The target was an HTH araC/xylS-type domain-containing protein from Prolixibacteraceae.

Target sequence: MNKLGIHDMTVELGKIEIMGELSEKKLQMFDAALRNAGLELIRDKKMQHIEKIKAAIYELVYLEDDLPKPNNSDYISKKVSLSYTYINTVFSEMLGTTIEKYIIEQRIERVKELLAYTELSLTDMAFKLHFSSVAHLSSQFKKLTGVNPSFYQKLRNRGKVKP

Starting minibinder: GPPPAFSVSFTMERDPETGRYNVDAVIRDLLSPRPGAHRTIELRGYPTADEALDALLDAFLRNAAEMRAEREALQ

Every structure and outcome here was computed rather than measured, with a model's score for the interface standing in for binding.

## Trial 1: A5L

We begin with A5L, which left the modelled interaction unchanged. This binder loop residue hydrogen-bonded to the target's Gly38 backbone to backbone, which leucine did just as alanine had. The starting design remained the incumbent.

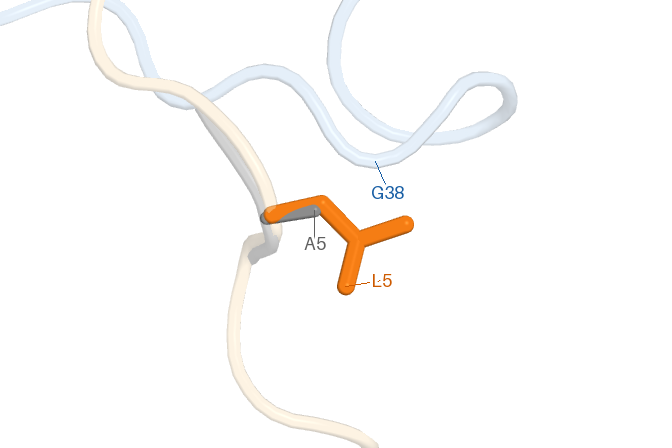
A5L beside the target's Gly38, with the old side chain gray, the new one orange and target residues blue. Each close-up shows one of several predicted models, with close polar atoms joined by dashes; a bond that most other predictions lack is treated as absent in the text.

## Trial 2: T11E/G36A

T11E/G36A was level with the incumbent by the score. On the binder's first strand, Glu11 formed a salt bridge to the target's Lys52, where threonine had no steady contact. Loop residue 36 only grazed the target either way. Other contacts came and went, including the loss of the binder's Arg34 packing against target Tyr58 and Tyr62. Neither change was kept.

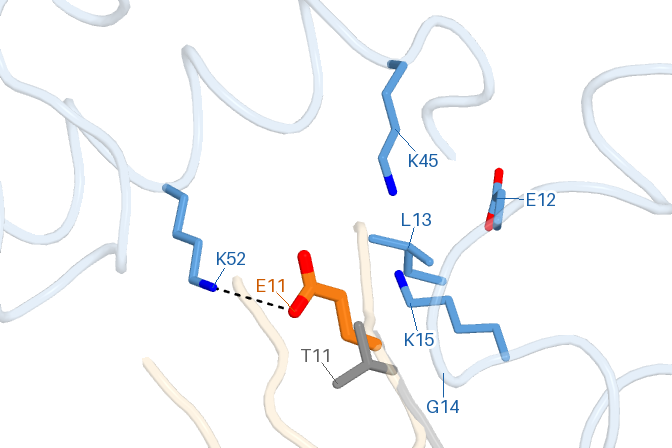
T11E with nearby target residues, including Lys45 and Lys52.

## Trial 3: S7R

With S7R, the modelled interaction got stronger. Ser7, on the binder's first strand, had rested against the target's Ile42 and hydrogen-bonded to Glu51. Arginine kept the Ile42 contact, lay along Glu51, and formed salt bridges with both Glu40 and Glu51. A long, positive side chain probably suited this spot because it could reach both acids. This design became the incumbent.

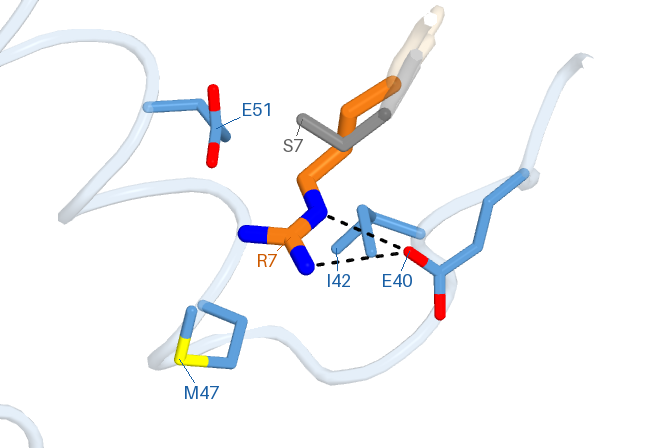
S7R among the target's Glu40, Ile42, Met47 and Glu51.

## Trial 4: R34E

R34E was inferior by the score. From a binder loop, Arg34 had packed against the target's Tyr58 and Tyr62 and paired with Glu113, despite the positive Arg110 nearby. Glutamate hydrogen-bonded to Tyr58 but gave up that packing and put a negative charge beside Glu113, plausibly turning attraction into repulsion. The binder's Pro35 also lost the target's Gln106, and Arg7 its bridge to Glu51. Arginine stayed.

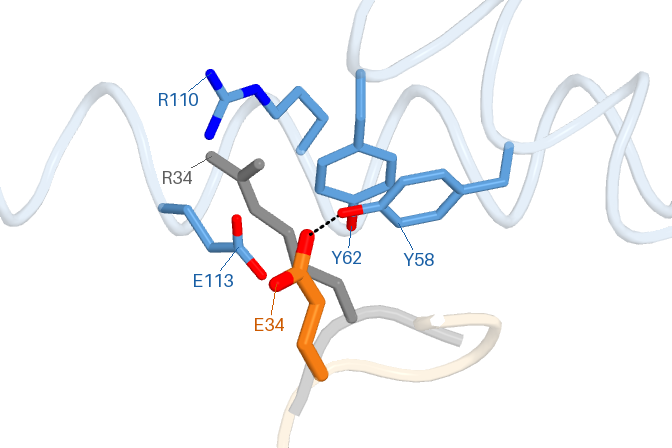
R34E with the target's Tyr58, Tyr62, Arg110 and Glu113.

## Trial 5: E13D

E13D made no appreciable difference to the score. Glu13, on the binder's first strand, had only brushed the target's Leu4 and Ile18, and the shorter aspartate brushed Ile18 alone. There seemed little to lose here, and the incumbent stood.

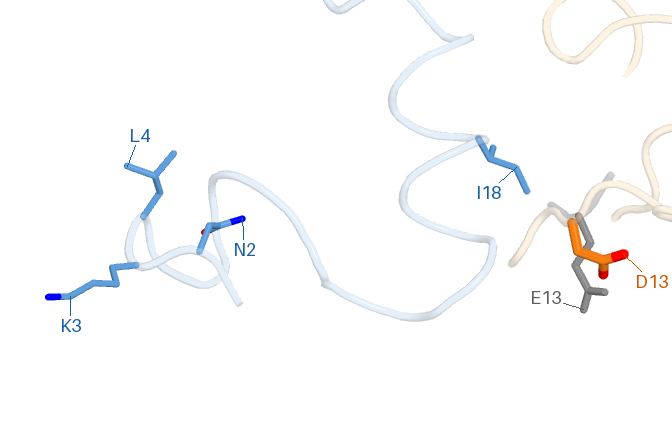
E13D near the target's Asn2, Lys3, Leu4 and Ile18.

## Trial 6: D50N

After D50N, the modelled interaction was about as strong as before. Both side chains, on the binder's helix, lay against the target's Lys26. Aspartate had formed no salt bridge there, which may be why its charge was dispensable. The change was not adopted.

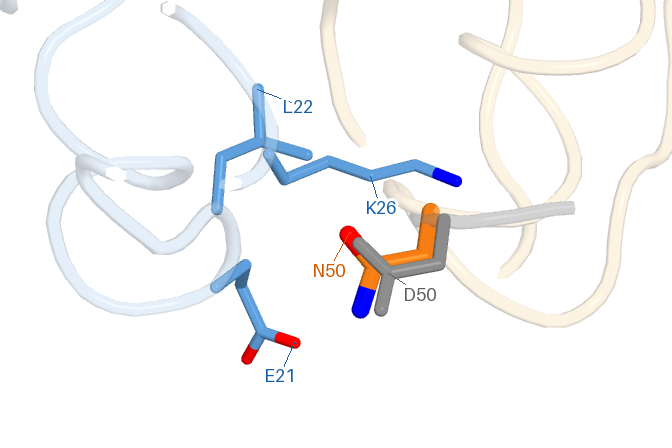
D50N beside the target's Glu21, Leu22 and Lys26.

## Trial 7: R34K

R34K weakened the modelled interaction. Lysine preserved the salt bridge to the target's Glu113 and the packing on Tyr62, but lost Tyr58, and the binder's Pro35 again lost Gln106. So positive charge alone was not enough. Arginine's longer reach and flat guanidinium group may have fitted the tyrosines better, and it was retained.

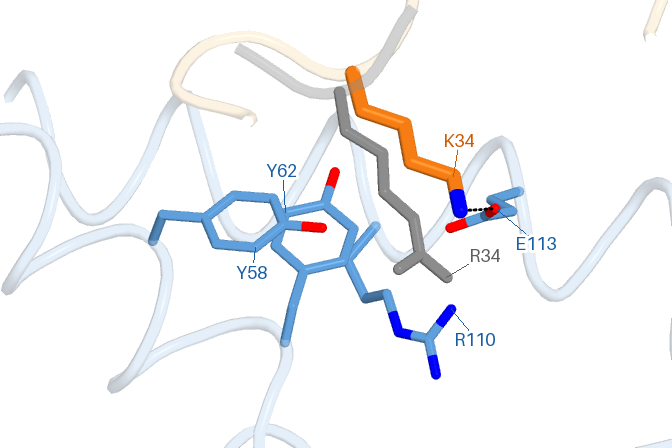
R34K with the target's Tyr58, Tyr62, Arg110 and Glu113.

## Trial 8: I27F

I27F scored on a par with the incumbent. From the binder's second strand, phenylalanine packed against the target's Leu39, which isoleucine had scarcely reached, and the binder's Arg68 gained a hydrogen bond to the backbone of target Ala37. But the binder's Val8 and Ala64 both lost Leu39, suggesting that contacts had merely been traded. Ile27 stayed.

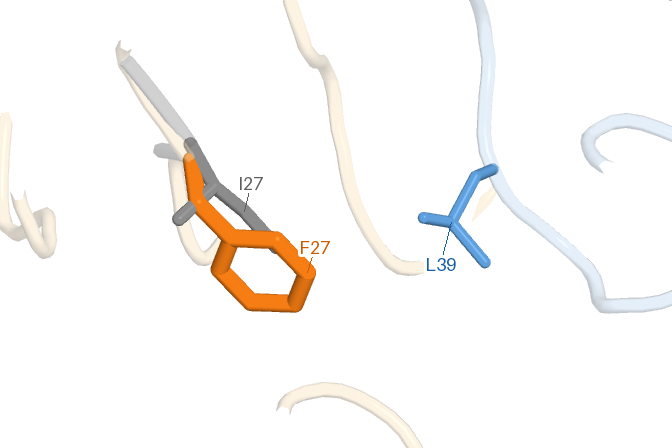
I27F next to the target's Leu39.

## Trial 9: A5S/D24P

The pair A5S/D24P proved inferior by the score and was dropped. Ser5 kept the backbone bond to the target's Gly38, and binder residue 24 had no steady target contact before or after, so the contacts did not explain the decline. Proline lacks a backbone amide hydrogen and may have disturbed the binder's second strand, but it was not tested alone.

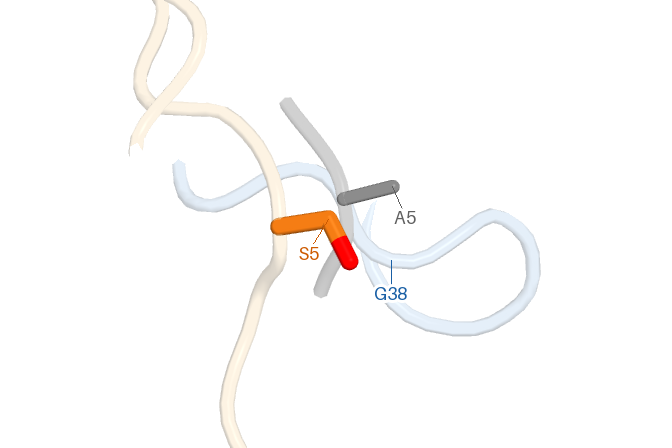
A5S beside the target's Gly38.

## Trial 10: D15Y

The score held roughly steady with D15Y. Neither side chain at this position on the binder's first strand engaged the target steadily. The pose nevertheless shifted, with the binder's Tyr21 losing target Ile18 and Glu21, and its Ala49 losing Leu22. Those peripheral contacts apparently counted for little. The incumbent remained.

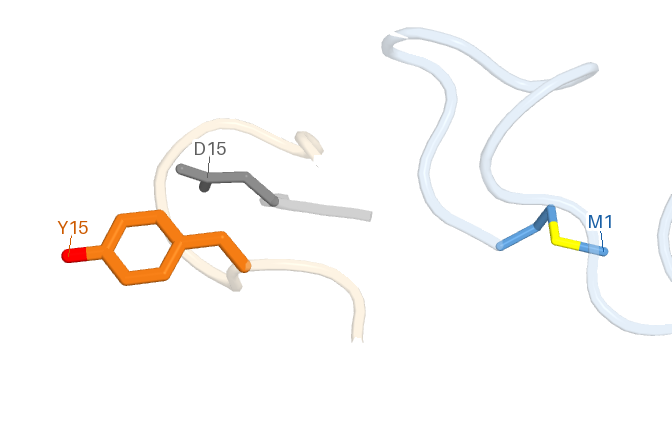
D15Y with the target's Met1.

## Trial 11: Y21F/L57I

Y21F/L57I left the modelled interaction essentially as it was. Without a hydroxyl, the binder's Phe21 could not hydrogen-bond to the target's Glu21, though it still leaned on it, and it also lost Ile18. On the binder's helix, Ile57 held the target's Phe30 but no longer reached Ala33 or Leu34. These losses were tolerated, but neither change was carried forward.

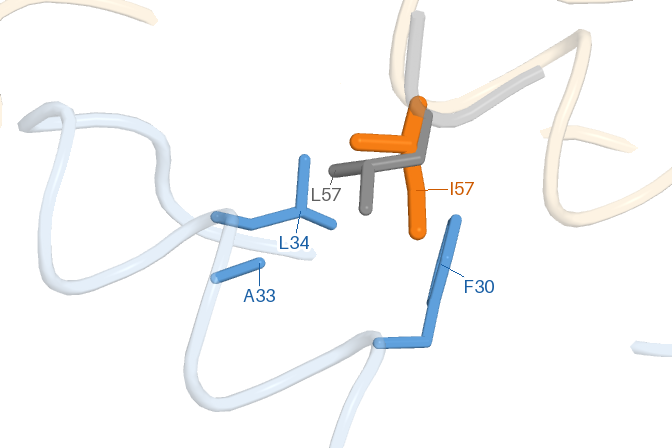
L57I facing the target's Phe30, Ala33 and Leu34.

## Trial 12: F6G/V8L

The modelled interaction got weaker with F6G/V8L. Both sat on the binder's first strand, which paired with the target's strand. Gly6 kept the backbone bond to target Glu40, but lost the one to Gly38 and the ring's packing on Leu39. Leu8 kept valine's backbone bonds and its contacts with Leu39 and Leu41, adding Leu34, while the binder's Arg7 lost Glu51. Either a more flexible strand or a bulkier side chain could have been responsible. Both changes were discarded.

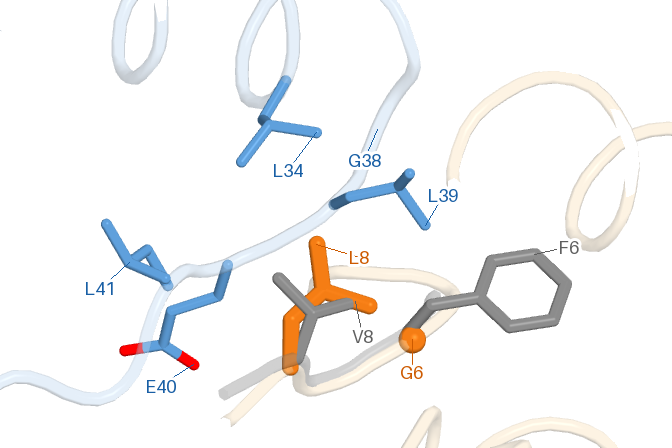
F6G/V8L along the target's Leu34, Gly38, Leu39, Glu40 and Leu41.

## Trial 13: V8L/R34M

V8L/R34M was far inferior by the score. The complex could not be modelled with confidence, so there were no new contacts to interpret. Methionine could not have made arginine's salt bridge to the target's Glu113, and leucine added bulk at the strand pairing, but their shares could not be separated. The incumbent stood.

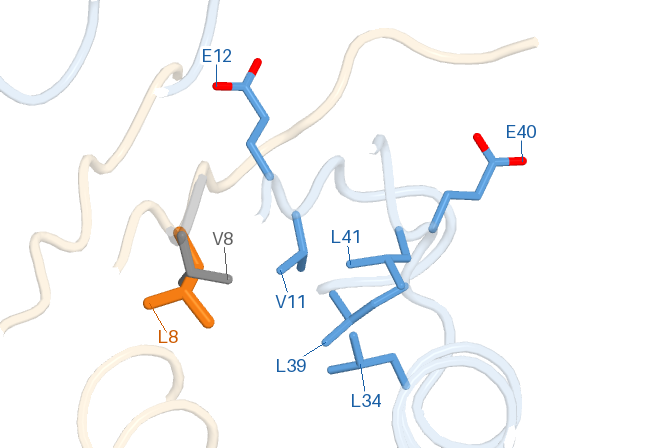
V8L with target residues including Leu34, Leu39, Glu40 and Leu41.

## Trial 14: V8I

V8I made the modelled interaction much weaker. Isoleucine retained the backbone bonds to the target's Glu40 and Ile42, still packed against Leu39 and Leu41, and even added Leu34. The contacts therefore offered no explanation. Since every design with a larger residue here had declined, one inference was that the site had room for valine and little more. Val8 was kept.

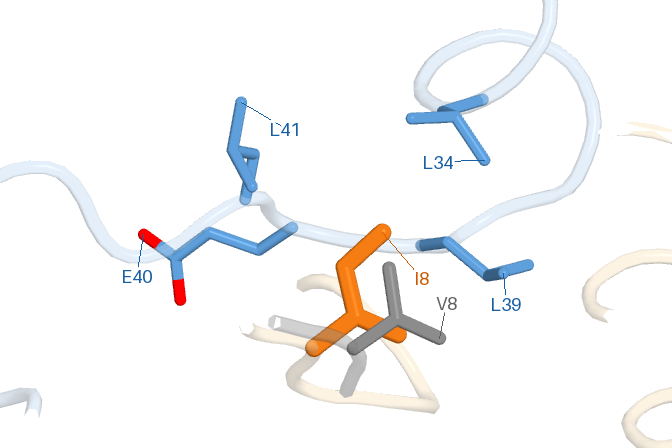
V8I against the target's Leu34, Leu39, Glu40 and Leu41.

## Trial 15: S9F/V26M

S9F/V26M was superior by the score. Ser9, on the binder's first strand, had hardly met the target, whereas phenylalanine packed against Gln48, Glu51 and Lys52 on a target helix. On the second strand, Met26 reached the target's Ala55, where valine had made no steady contact. Both probably filled unused space, since even polar residues offer carbon stems for a ring to rest on. Neither was tested alone, so they shared the credit and entered the new incumbent together.

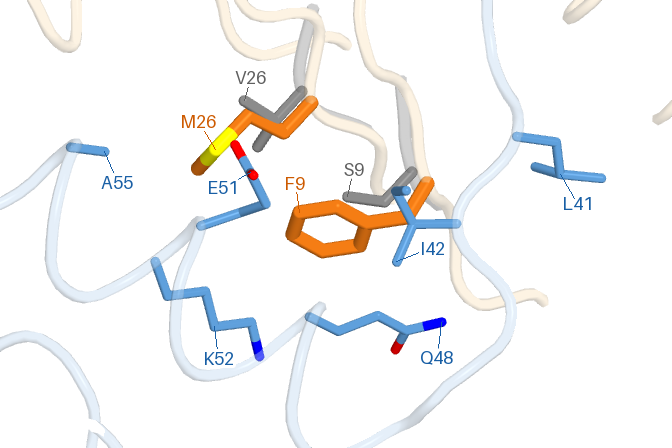
S9F/V26M near the target's Leu41, Ile42, Gln48, Glu51, Lys52 and Ala55.

## Trial 16: A5S/A69E

A5S/A69E neither raised nor lowered the score appreciably, and was not kept. Ser5 again preserved the backbone bond to the target's Gly38, and residue 69 on the binder's helix made no steady contact in either form. This pointed toward D24P as the trouble in trial 9, although the background had since changed.

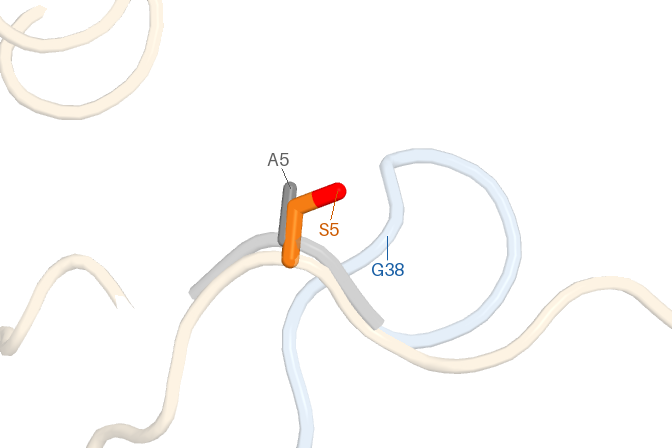
A5S next to the target's Gly38.

## Trial 17: E13R/L57F

With E13R/L57F, the modelled interaction stayed about the same. Binder residue 13 had no steady target contact with either charge. Phe57 covered the same target residues as leucine, Phe30, Ala33 and Leu34, so this patch seemed to accept several hydrophobic shapes. The incumbent was retained.

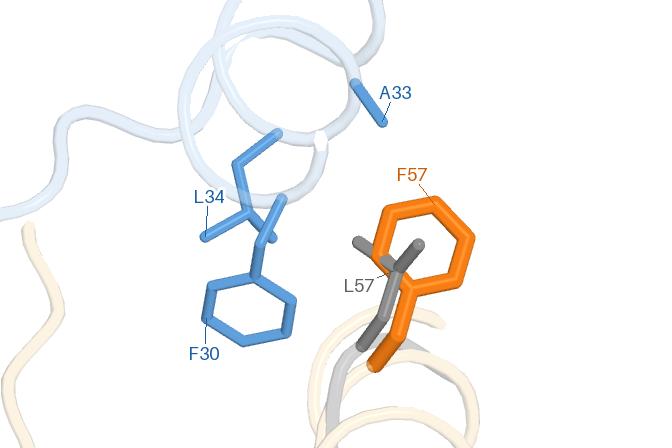
L57F facing the target's Phe30, Ala33 and Leu34.

## What the target wants

The best design carried S7R/S9F/V26M. It was far superior to the start by the score, and its interface was predicted with confidence.

Final minibinder: GPPPAFRVFFTMERDPETGRYNVDAMIRDLLSPRPGAHRTIELRGYPTADEALDALLDAFLRNAAEMRAEREALQ

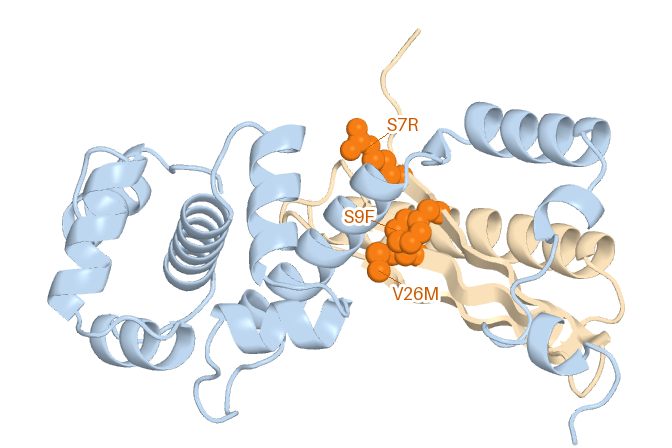
The final complex, with the target pale blue, the binder pale orange and side chains that differ from the start as orange spheres.

The predictions favored a binder strand whose backbone, at positions 5, 6 and 8, bonded to the target's Gly38, Glu40 and Ile42. They favored valine at 8 against Leu39 and Leu41, and arginine at 7 between Glu40 and Glu51. A second arginine, at 34, was preferred beside the target's Tyr58, Tyr62 and Glu113. Phenylalanine at 9 and methionine at 26 were favored as a pair, extending the packing along the target helix from Gln48 to Ala55.

The binder's Phe6, Phe10, Leu53, Leu56, Leu57 and Phe60 covered the greasy surface around the target's Phe30, Leu34 and Leu39. Among these, position 57 accepted other hydrophobic residues, while 10, 53, 56 and 60 went untested. Binder positions 5, 13, 15 and 50 appeared tolerant.

The predictions argued against enlarging Val8 or replacing Arg34, even with lysine, and, less certainly, against glycine at 6 or proline at 24. An extra contact did not by itself mean stronger predicted binding.